# Fitting a minibinder to a response regulator helix

A binder for an exposed helix has a chemical problem to solve. It must cover small and greasy side chains closely enough to exclude water, while leaving nearby charges either solvated or paired. Here the target is a Saccharomonospora response regulator with a CheY-like receiver domain and a winged-helix DNA-binding domain, and the binder is a helical miniprotein of 91 residues.

Target sequence: MVATRVLALENDPGAALALRLTFERAGYEVVLSFDGQSGPRLAGEQRPDLVVVDCELLGADPRPLLDRIRDRADVPMLLLTSPHLAENGYEGADGWLARPFTGEELLAEVEALLHPAGSDRG

Starting binder: MTIEERREAFYQKAKRDFEEIMDGLLAKTLADPGVNKLSEIKFLPRGKKGANYMIPFLRGQKISKENIADFRRVVKEMRKKYKRKFKKRLN

Modelled complex:
């Protein structure tokens, strides 16, 4: 069985390690991108099933980056953000999580994005 | 396998993974001609407070408080190692 692949855009090494450990323990394969310029290229090349973007640690408005990723891959995108930014929503993403959150909350949101509302599983 | 053996395996994997991440960031940073000071290196963890991003990810059913402590130790050790490594490379 081919593992579900997550591309994570994260430039803080501690957060990157935490994401890798969390996803791998849940059975996902993880590809890390350490800057926003590599993200769209890797989305096309690595063919992930889902993309996670940590906009708080990347520092900029994520919308242009999300658009560029969408141009290369038609997959769900999850934003990791702050409570302040979460109040405004993100039109370019399929979901978001505001800090603080747990690994369980992260995995639950990822599962929901991979299996959208209205899908039944047996 | 004992609890101690599982804890050691977690620590060694976290250490290997962090080294891989830090080596990748080092290579990217050294390829950027604009980086010439240690203060411009944003990926170095900031000790105990810098680990705060990691606690929510690690809380949960499958990550013990002992593994969280091991994770914090890995982050602290790697910060020291790579700060010295970058300082040496930046002259």
């Amino acid at each position: 069985m081919v593992a579900t692949r997550v591309l994570a855009l994260e430039n803080d090494p501690g957060a990157a390690l935490a994401l890798r450990l969390t996803f791998e323990r849940a059975g996902y394969e993880v590809v890390l991108s350490f800057d926003g310029q590599s993200g769209p290229r890797l989305a096309g090349e690595q063919r992930p099933d889902l993309v996670v973007v940590d906009c708080e640690l990347l520092g900029a408005d994520p919308r242009p980056l999300l658009d560029r990723i969408r141009d290369r891959a038609d997959v769900p995108m999850l934003l990791l953000t702050s409570p302040h930014l979460a109040e405004n929503g993100y039109e370019g993403a399929d979901g978001w999580l505001a800090r603080p959150f747990t690994g369980e909350e992260l995995l639950a949101e990822v599962e929901a994005l991979l299996h959208p509302a209205g899908s039944d599983r047996g | 396998m004992t609890i101690e053996e599982r804890r050691e395996a977690f620590y060694q994997k976290a250490k290997r993974d962090f080294e891989e991440i830090m080596d990748g960031l080092l290579a990217k940073t050294l390829a950027d001609p604009g980086v010439n000071k240690l203060s411009e290196i944003k990926f170095l963890p900031r000790g105990k407070k810098g680990a705060n991003y990691m606690i929510p990810f690690l809380r949960g059913q499958k990550i013990s408080k002992e593994n969280i402590a091991d994770f914090r130790r890995v982050v602290k050790e790697m910060r020291k190692k790579y700060k010295r490594k970058f300082k040496k490379r930046l002259n």

The target helix runs from Pro13 and Gly14 through a nonpolar patch of Leu17, Ala18 and Leu21, bordered by Arg20, Glu24 and Arg25. All structures here, and all judgments of whether a mutation helps or hurts, are computed rather than measured. Each variant is made from and compared with the parent, the best design so far.

## The nonpolar face and its margins

The predicted binding call for Pro56 to Gln, in the binder's second helix, is a gain. Pro56 rests against target Phe101, whereas Gln56 has no lasting partner. Elsewhere, binder Met54 reaches target Leu17, while binder Phe43 and Phe71 lose their contacts. Proline lacks a backbone hydrogen-bond donor, so replacing it may let the helix settle better. This variant becomes the parent.

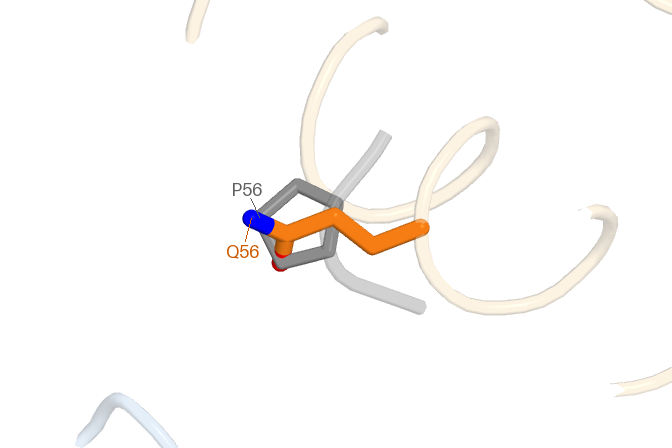
Pro56 to Gln, with the old binder laid onto the new pose, the old side chain gray and the new one orange; target residues, blue in close-ups, are too distant to appear. Each close-up shows one of several predicted models, with close polar atoms joined by dashes; the description keeps to bonds found in a majority of the models.

My guess from the modelling is that Phe18 to Leu, in the first helix, weakens binding. The ring spans target Pro13 and Leu17, but leucine reaches only Leu17. Binder Phe43 regains Pro13, apparently without making up the difference, and Phe18 stays.

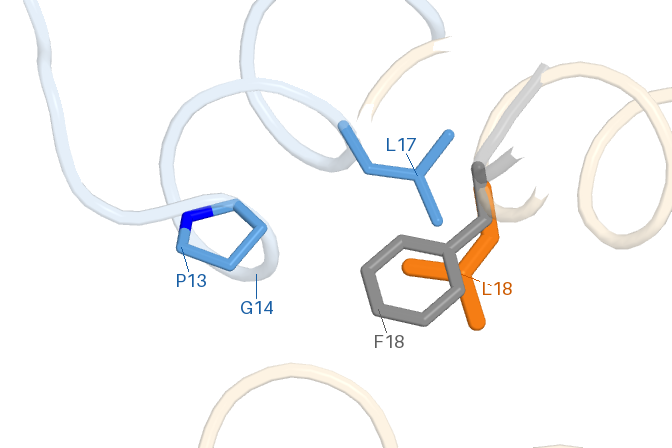
Phe18 to Leu, with target Pro13, Gly14 and Leu17.

So here's the deal with the variant combining Ile21 to Leu and Phe57 to Gln: it is predicted to bind far worse. In the parent, Ile21 lies against target Pro13, Ala16, Leu17, Leu32 and Phe34, while Phe57 covers Ala18 and Leu21. The variant cannot be placed reliably on the target, and neither mutation can be blamed alone. Both are dropped.

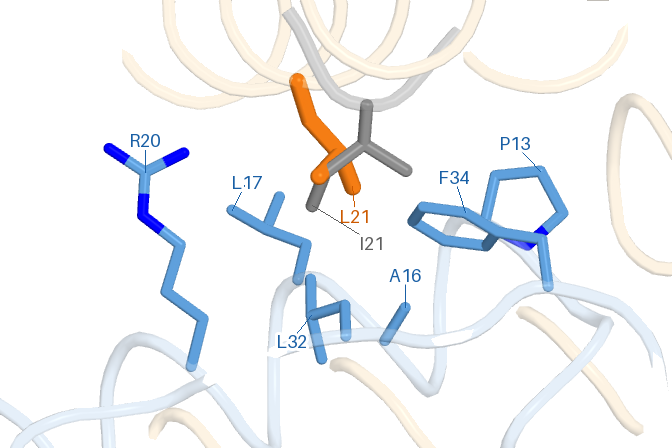
Ile21 to Leu, with target Pro13, Ala16, Leu17, Arg20, Leu32 and Phe34.

For Phe57 to Ser alone, the computed call is a large loss. Small, polar serine gives up target Ala18 and Leu21 and finds no steady replacement. That probably leaves a greasy surface uncovered, and the parent keeps its ring.

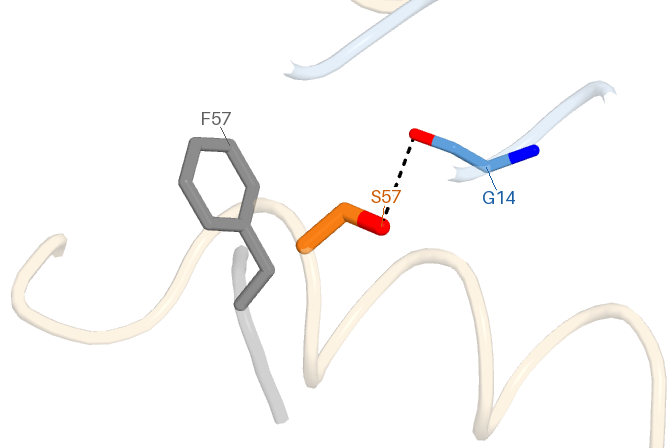
Phe57 to Ser, with the old binder laid onto the new pose and target Gly14 drawn.

## The charged rim

I expect Lys28 to Glu, in the first helix, to weaken binding. Lys28 sits near a like charge, target Arg41. Glutamate touches target Phe34 but lies close to Asp35, so the reversal seems to exchange one repulsion for another. Lys28 is retained.

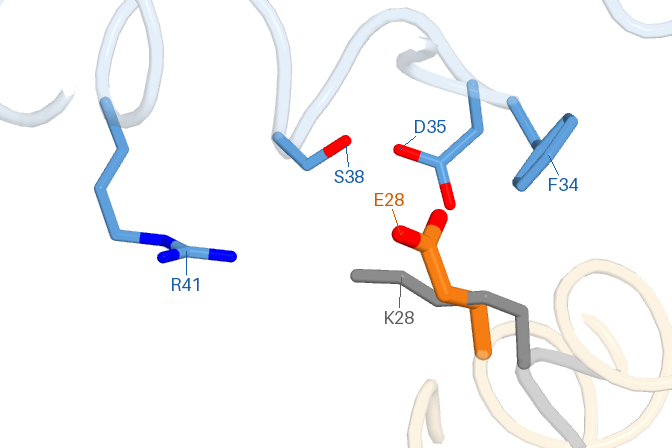
Lys28 to Glu, with target Phe34, Asp35, Ser38 and Arg41.

Here's the deal with Gln61 to Glu, in the second helix: it is predicted to bind better. A hydrogen bond to target Arg25 becomes a salt bridge, plausibly because glutamate adds charge at the same reach. Other contacts shift too: binder Met54 gains target Ala18, while binder Glu20 loses its bridge to target Arg20 and binder Ile21 loses some packing. Glu61 is carried forward.

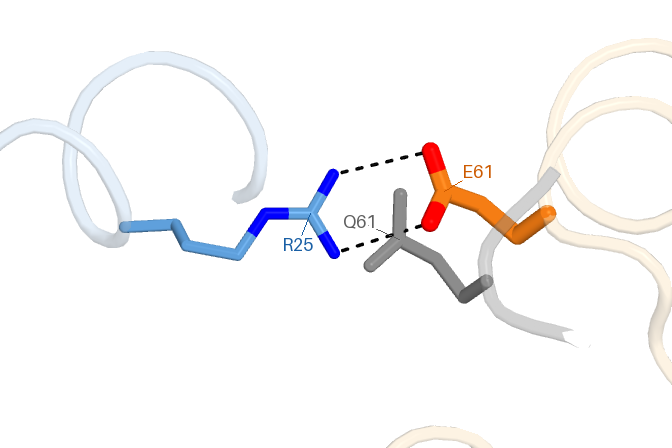
Gln61 to Glu, with target Arg25.

The modelled call for Asp17 to Glu, in the first helix, is a large loss. Binder Asp17 touches target Leu17 and pairs with Arg20, close to the like charge of Glu24. Glutamate adds just one methylene group, yet no trustworthy bound arrangement emerges, so contacts cannot explain the result. The parent is unchanged.

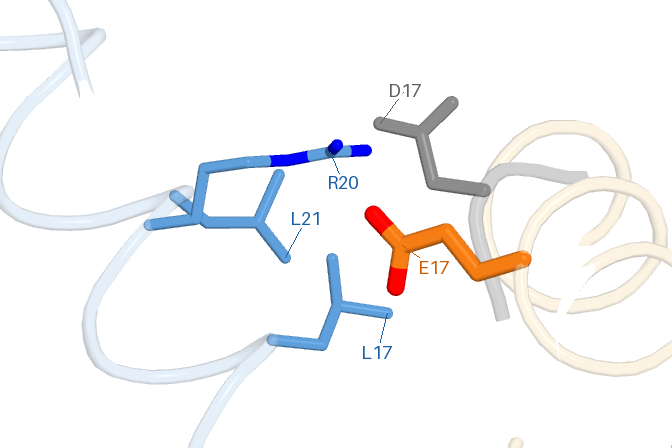
Asp17 to Glu, with the variant laid onto the earlier design's pose beside target Leu17, Arg20 and Leu21.

My prediction is that Asp17 to Glu together with Gly47 to Leu strengthens binding. Glu17 keeps the aspartate's partners, and position 47, in the second helix, has no stable target contact before or after. Nearby, binder Arg46 now hydrogen-bonds to the backbone of target Asn11 and leans on Pro13. Binder Tyr53 gains target Gly14, although binder Phe43 and Met54 give up some packing.

Since Glu17 alone fares badly, Leu47 makes the difference in this background, perhaps by steadying the helix where glycine is flexible. Whether it would help without Glu17 is untested. Both mutations enter the parent.

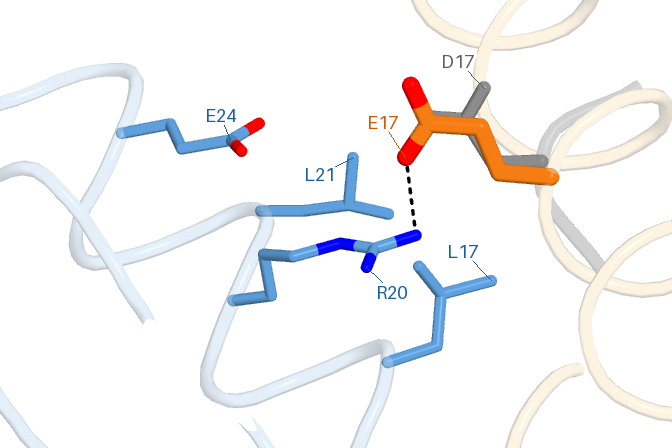
Asp17 to Glu in the double variant, with target Leu17, Arg20, Leu21 and Glu24.

## Behind the interface

The story with Lys85 to Glu is that predicted binding stays about the same. Neither side chain at this third-helix position engages the target, which probably explains why a charge reversal matters so little. Lys85 remains.

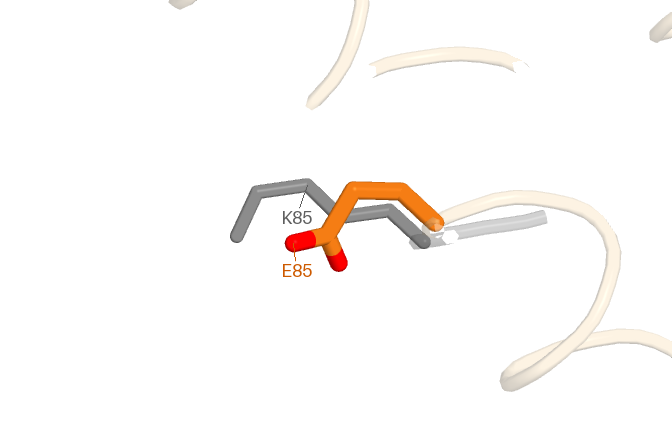
Lys85 to Glu, with no target residue near enough to draw.

The computed call for Val74 to Thr, also in the third helix, is no real change. Threonine adds a hydroxyl in a similar branched shape, and neither residue holds a target contact. The mutation is not kept.

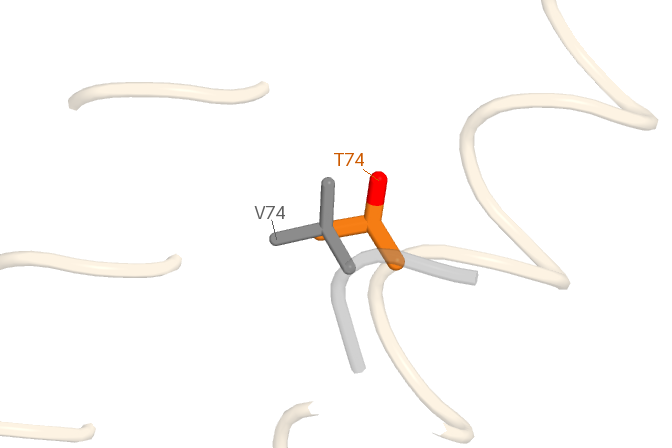
Val74 to Thr, with no target residue within drawing range.

## Around target Leu21 and Arg25

My guess from the models is that Met54 to Phe leaves binding about where it is. The ring keeps methionine's contacts with target Gly14 and Leu17 and adds Leu21, but binder Lys13 loses Leu21. The changes may cancel, a reminder to look beyond the mutated residue. Met54 stays.

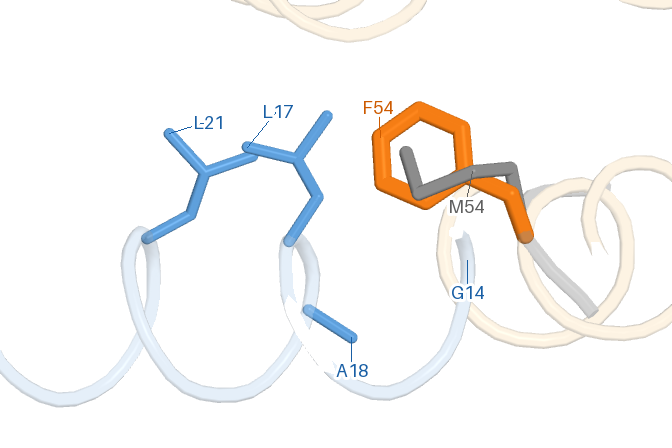
Met54 to Phe, with target Gly14, Leu17, Ala18 and Leu21.

So here's the deal with Arg46 to Tyr plus Phe57 to Leu: the variant is expected to bind far worse. Tyr46 still touches target Pro13 but lacks the hydrogen bond to Asn11, and Leu57 meets target Ala18 and Leu21 with a smaller side chain. Binder Ile21 also loses target Phe34, and binder Met54 loses target Gly14. Either mutation could be responsible, and neither is adopted.

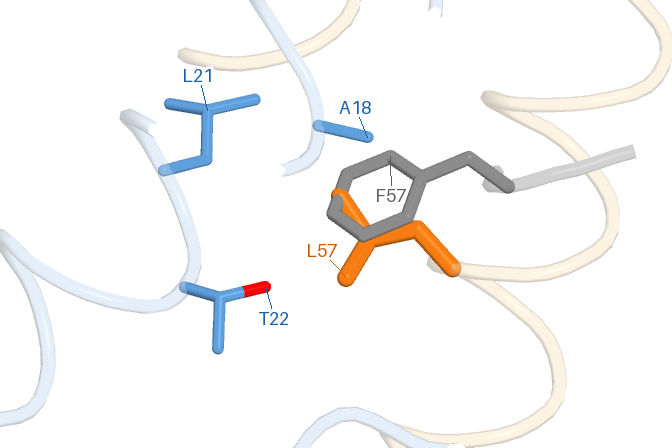
Phe57 to Leu, with target Ala18, Leu21 and Thr22.

The predicted call for Ala14 to Arg, in the first helix, is a large loss. Alanine only grazes target Leu17 and Leu21, and with arginine there is no convincing bound model. A long, charged side chain probably fits poorly so near these leucines. Ala14 is kept.

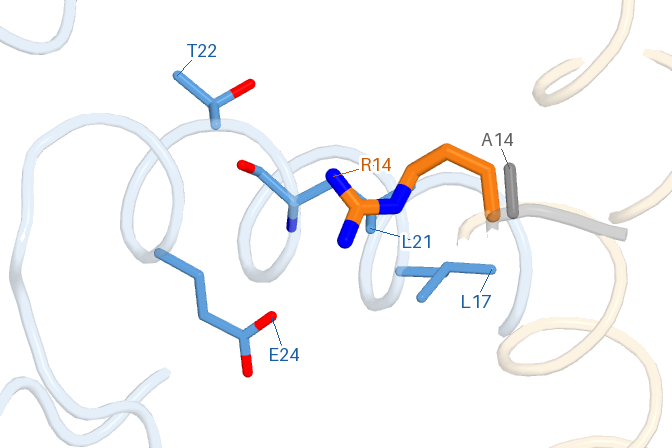
Ala14 to Arg, with the variant laid onto the earlier design's pose beside target Leu17, Leu21, Thr22 and Glu24.

I expect Arg6 to Glu to leave binding essentially unchanged. This position lies early in the first helix, where neither charge finds a lasting target partner. The parent keeps Arg6.

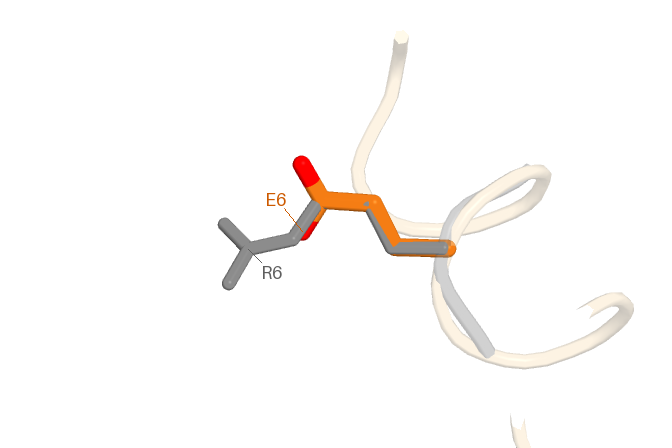
Arg6 to Glu, with no target residue close enough to show.

As for Phe10 to Lys with Glu17 to Gln, the variant is predicted to bind worse. Phe10 lies against target Leu21 and Arg25, whereas lysine loses that packing and brings a positive charge near Arg25. Gln17 still touches target Leu17, but the salt bridge to Arg20 becomes a hydrogen bond. Both changes look costly, though their shares cannot be separated, and both are discarded.

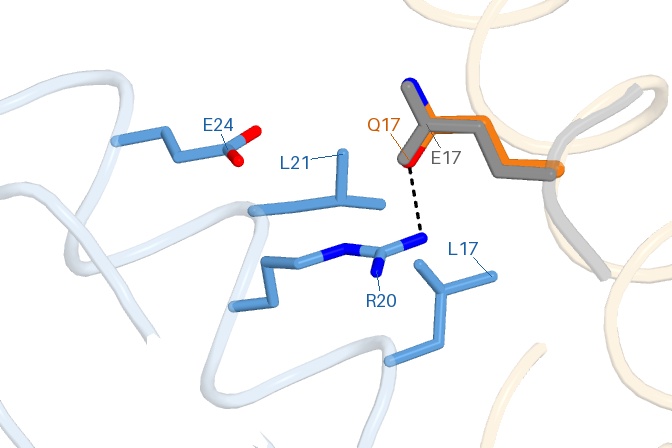
Glu17 to Gln, with target Leu17, Arg20, Leu21 and Glu24.

The computed call for Phe57 to Met with Glu61 to Asp is a large loss. Met57 still meets target Ala18 and Leu21, and Asp61 still pairs with Arg25, although binder Met54 loses target Gly14. These contacts hardly explain so large a drop; ring shape, glutamate's reach or both may matter. The parent stands.

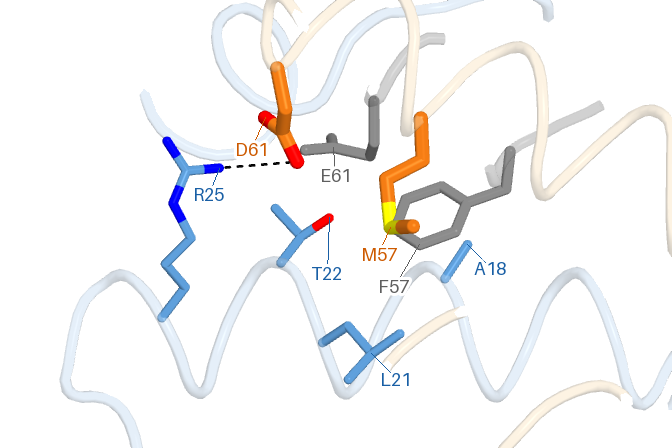
Phe57 to Met and Glu61 to Asp, with target Ala18, Leu21, Thr22 and Arg25.

## The start of the target helix

My prediction is that Gly50 to Tyr, in the second helix, greatly weakens binding. Glycine just brushes target Asp12, Pro13 and Gly14. Tyrosine presses on Asp12 and Pro13, but binder Phe18, Met22 and Arg46 lose their holds on target Gly14, Pro13 and Asn11, respectively. The ring probably wedges the surfaces apart, and Gly50 stays.

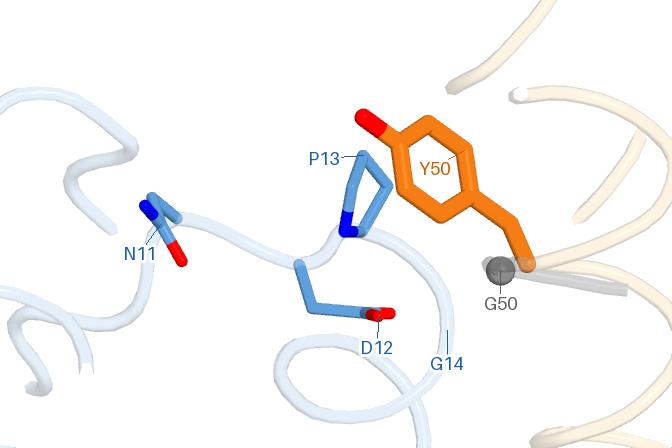
Gly50 to Tyr, with target Asn11, Asp12, Pro13 and Gly14.

Here's the deal with Gly50 to Glu: it is predicted to bind far worse. Glutamate touches target Pro13 and hydrogen-bonds to the Gly14 backbone, but sits near the negative Asp12. Binder Lys49 gains a salt bridge to that aspartate, yet binder Phe18 and Arg46 suffer the same losses as with tyrosine, and binder Ile21 leaves target Phe34. Similar results from such different side chains suggest a lack of room. The mutation is dropped.

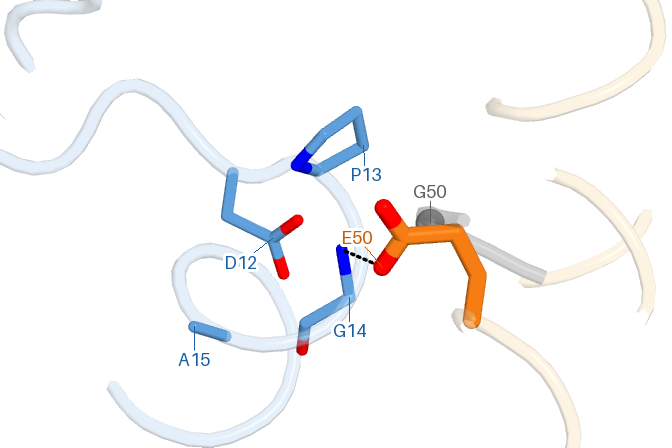
Gly50 to Glu, with target Asp12, Pro13, Gly14 and Ala15.

## The whole interface

The best design carries Asp17 to Glu, Gly47 to Leu, Pro56 to Gln and Gln61 to Glu. It is predicted to bind far better than the starting binder, with a confidently modelled interface.

Final binder: MTIEERREAFYQKAKREFEEIMDGLLAKTLADPGVNKLSEIKFLPRLKKGANYMIQFLRGEKISKENIADFRRVVKEMRKKYKRKFKKRLN

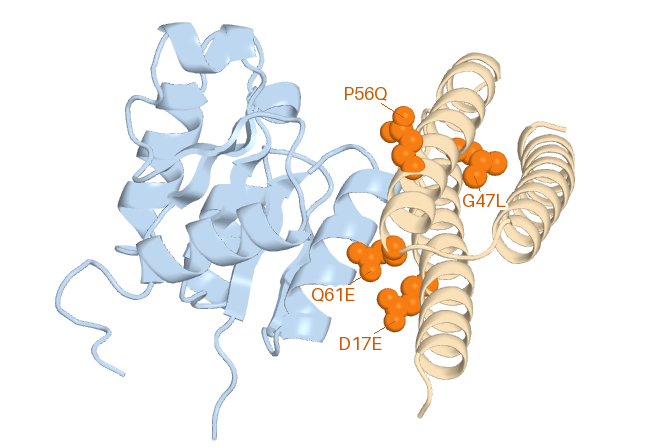
The whole final complex, with the target pale blue, the binder pale orange and the side chains that differ from the start as orange spheres.

The predictions favor a binder that covers the target helix with nonpolar side chains. The clearest cases are aromatic rings at binder position 18, over target Gly14 and Leu17, and position 57, over Ala18 and Leu21. Binder Phe10, Ile21, Met22, Leu25 and Tyr53 extend that cover, and position 54 accepts methionine or phenylalanine.

Around the rim, the favored design matches charges: binder Glu61 with target Arg25, binder Glu17 with target Arg20, and binder Lys13 with target Glu24. Binder Arg46 adds a hydrogen bond to the target backbone. Away from direct contact, the predictions favor helix-friendly Gln56 and Leu47, with Glu17 supported only alongside Leu47.

They argue against shrinking the rings at binder positions 18 and 57, placing an acid at position 28 near target Asp35, and putting large side chains at binder Ala14 or Gly50, where smallness appears to let the two surfaces meet.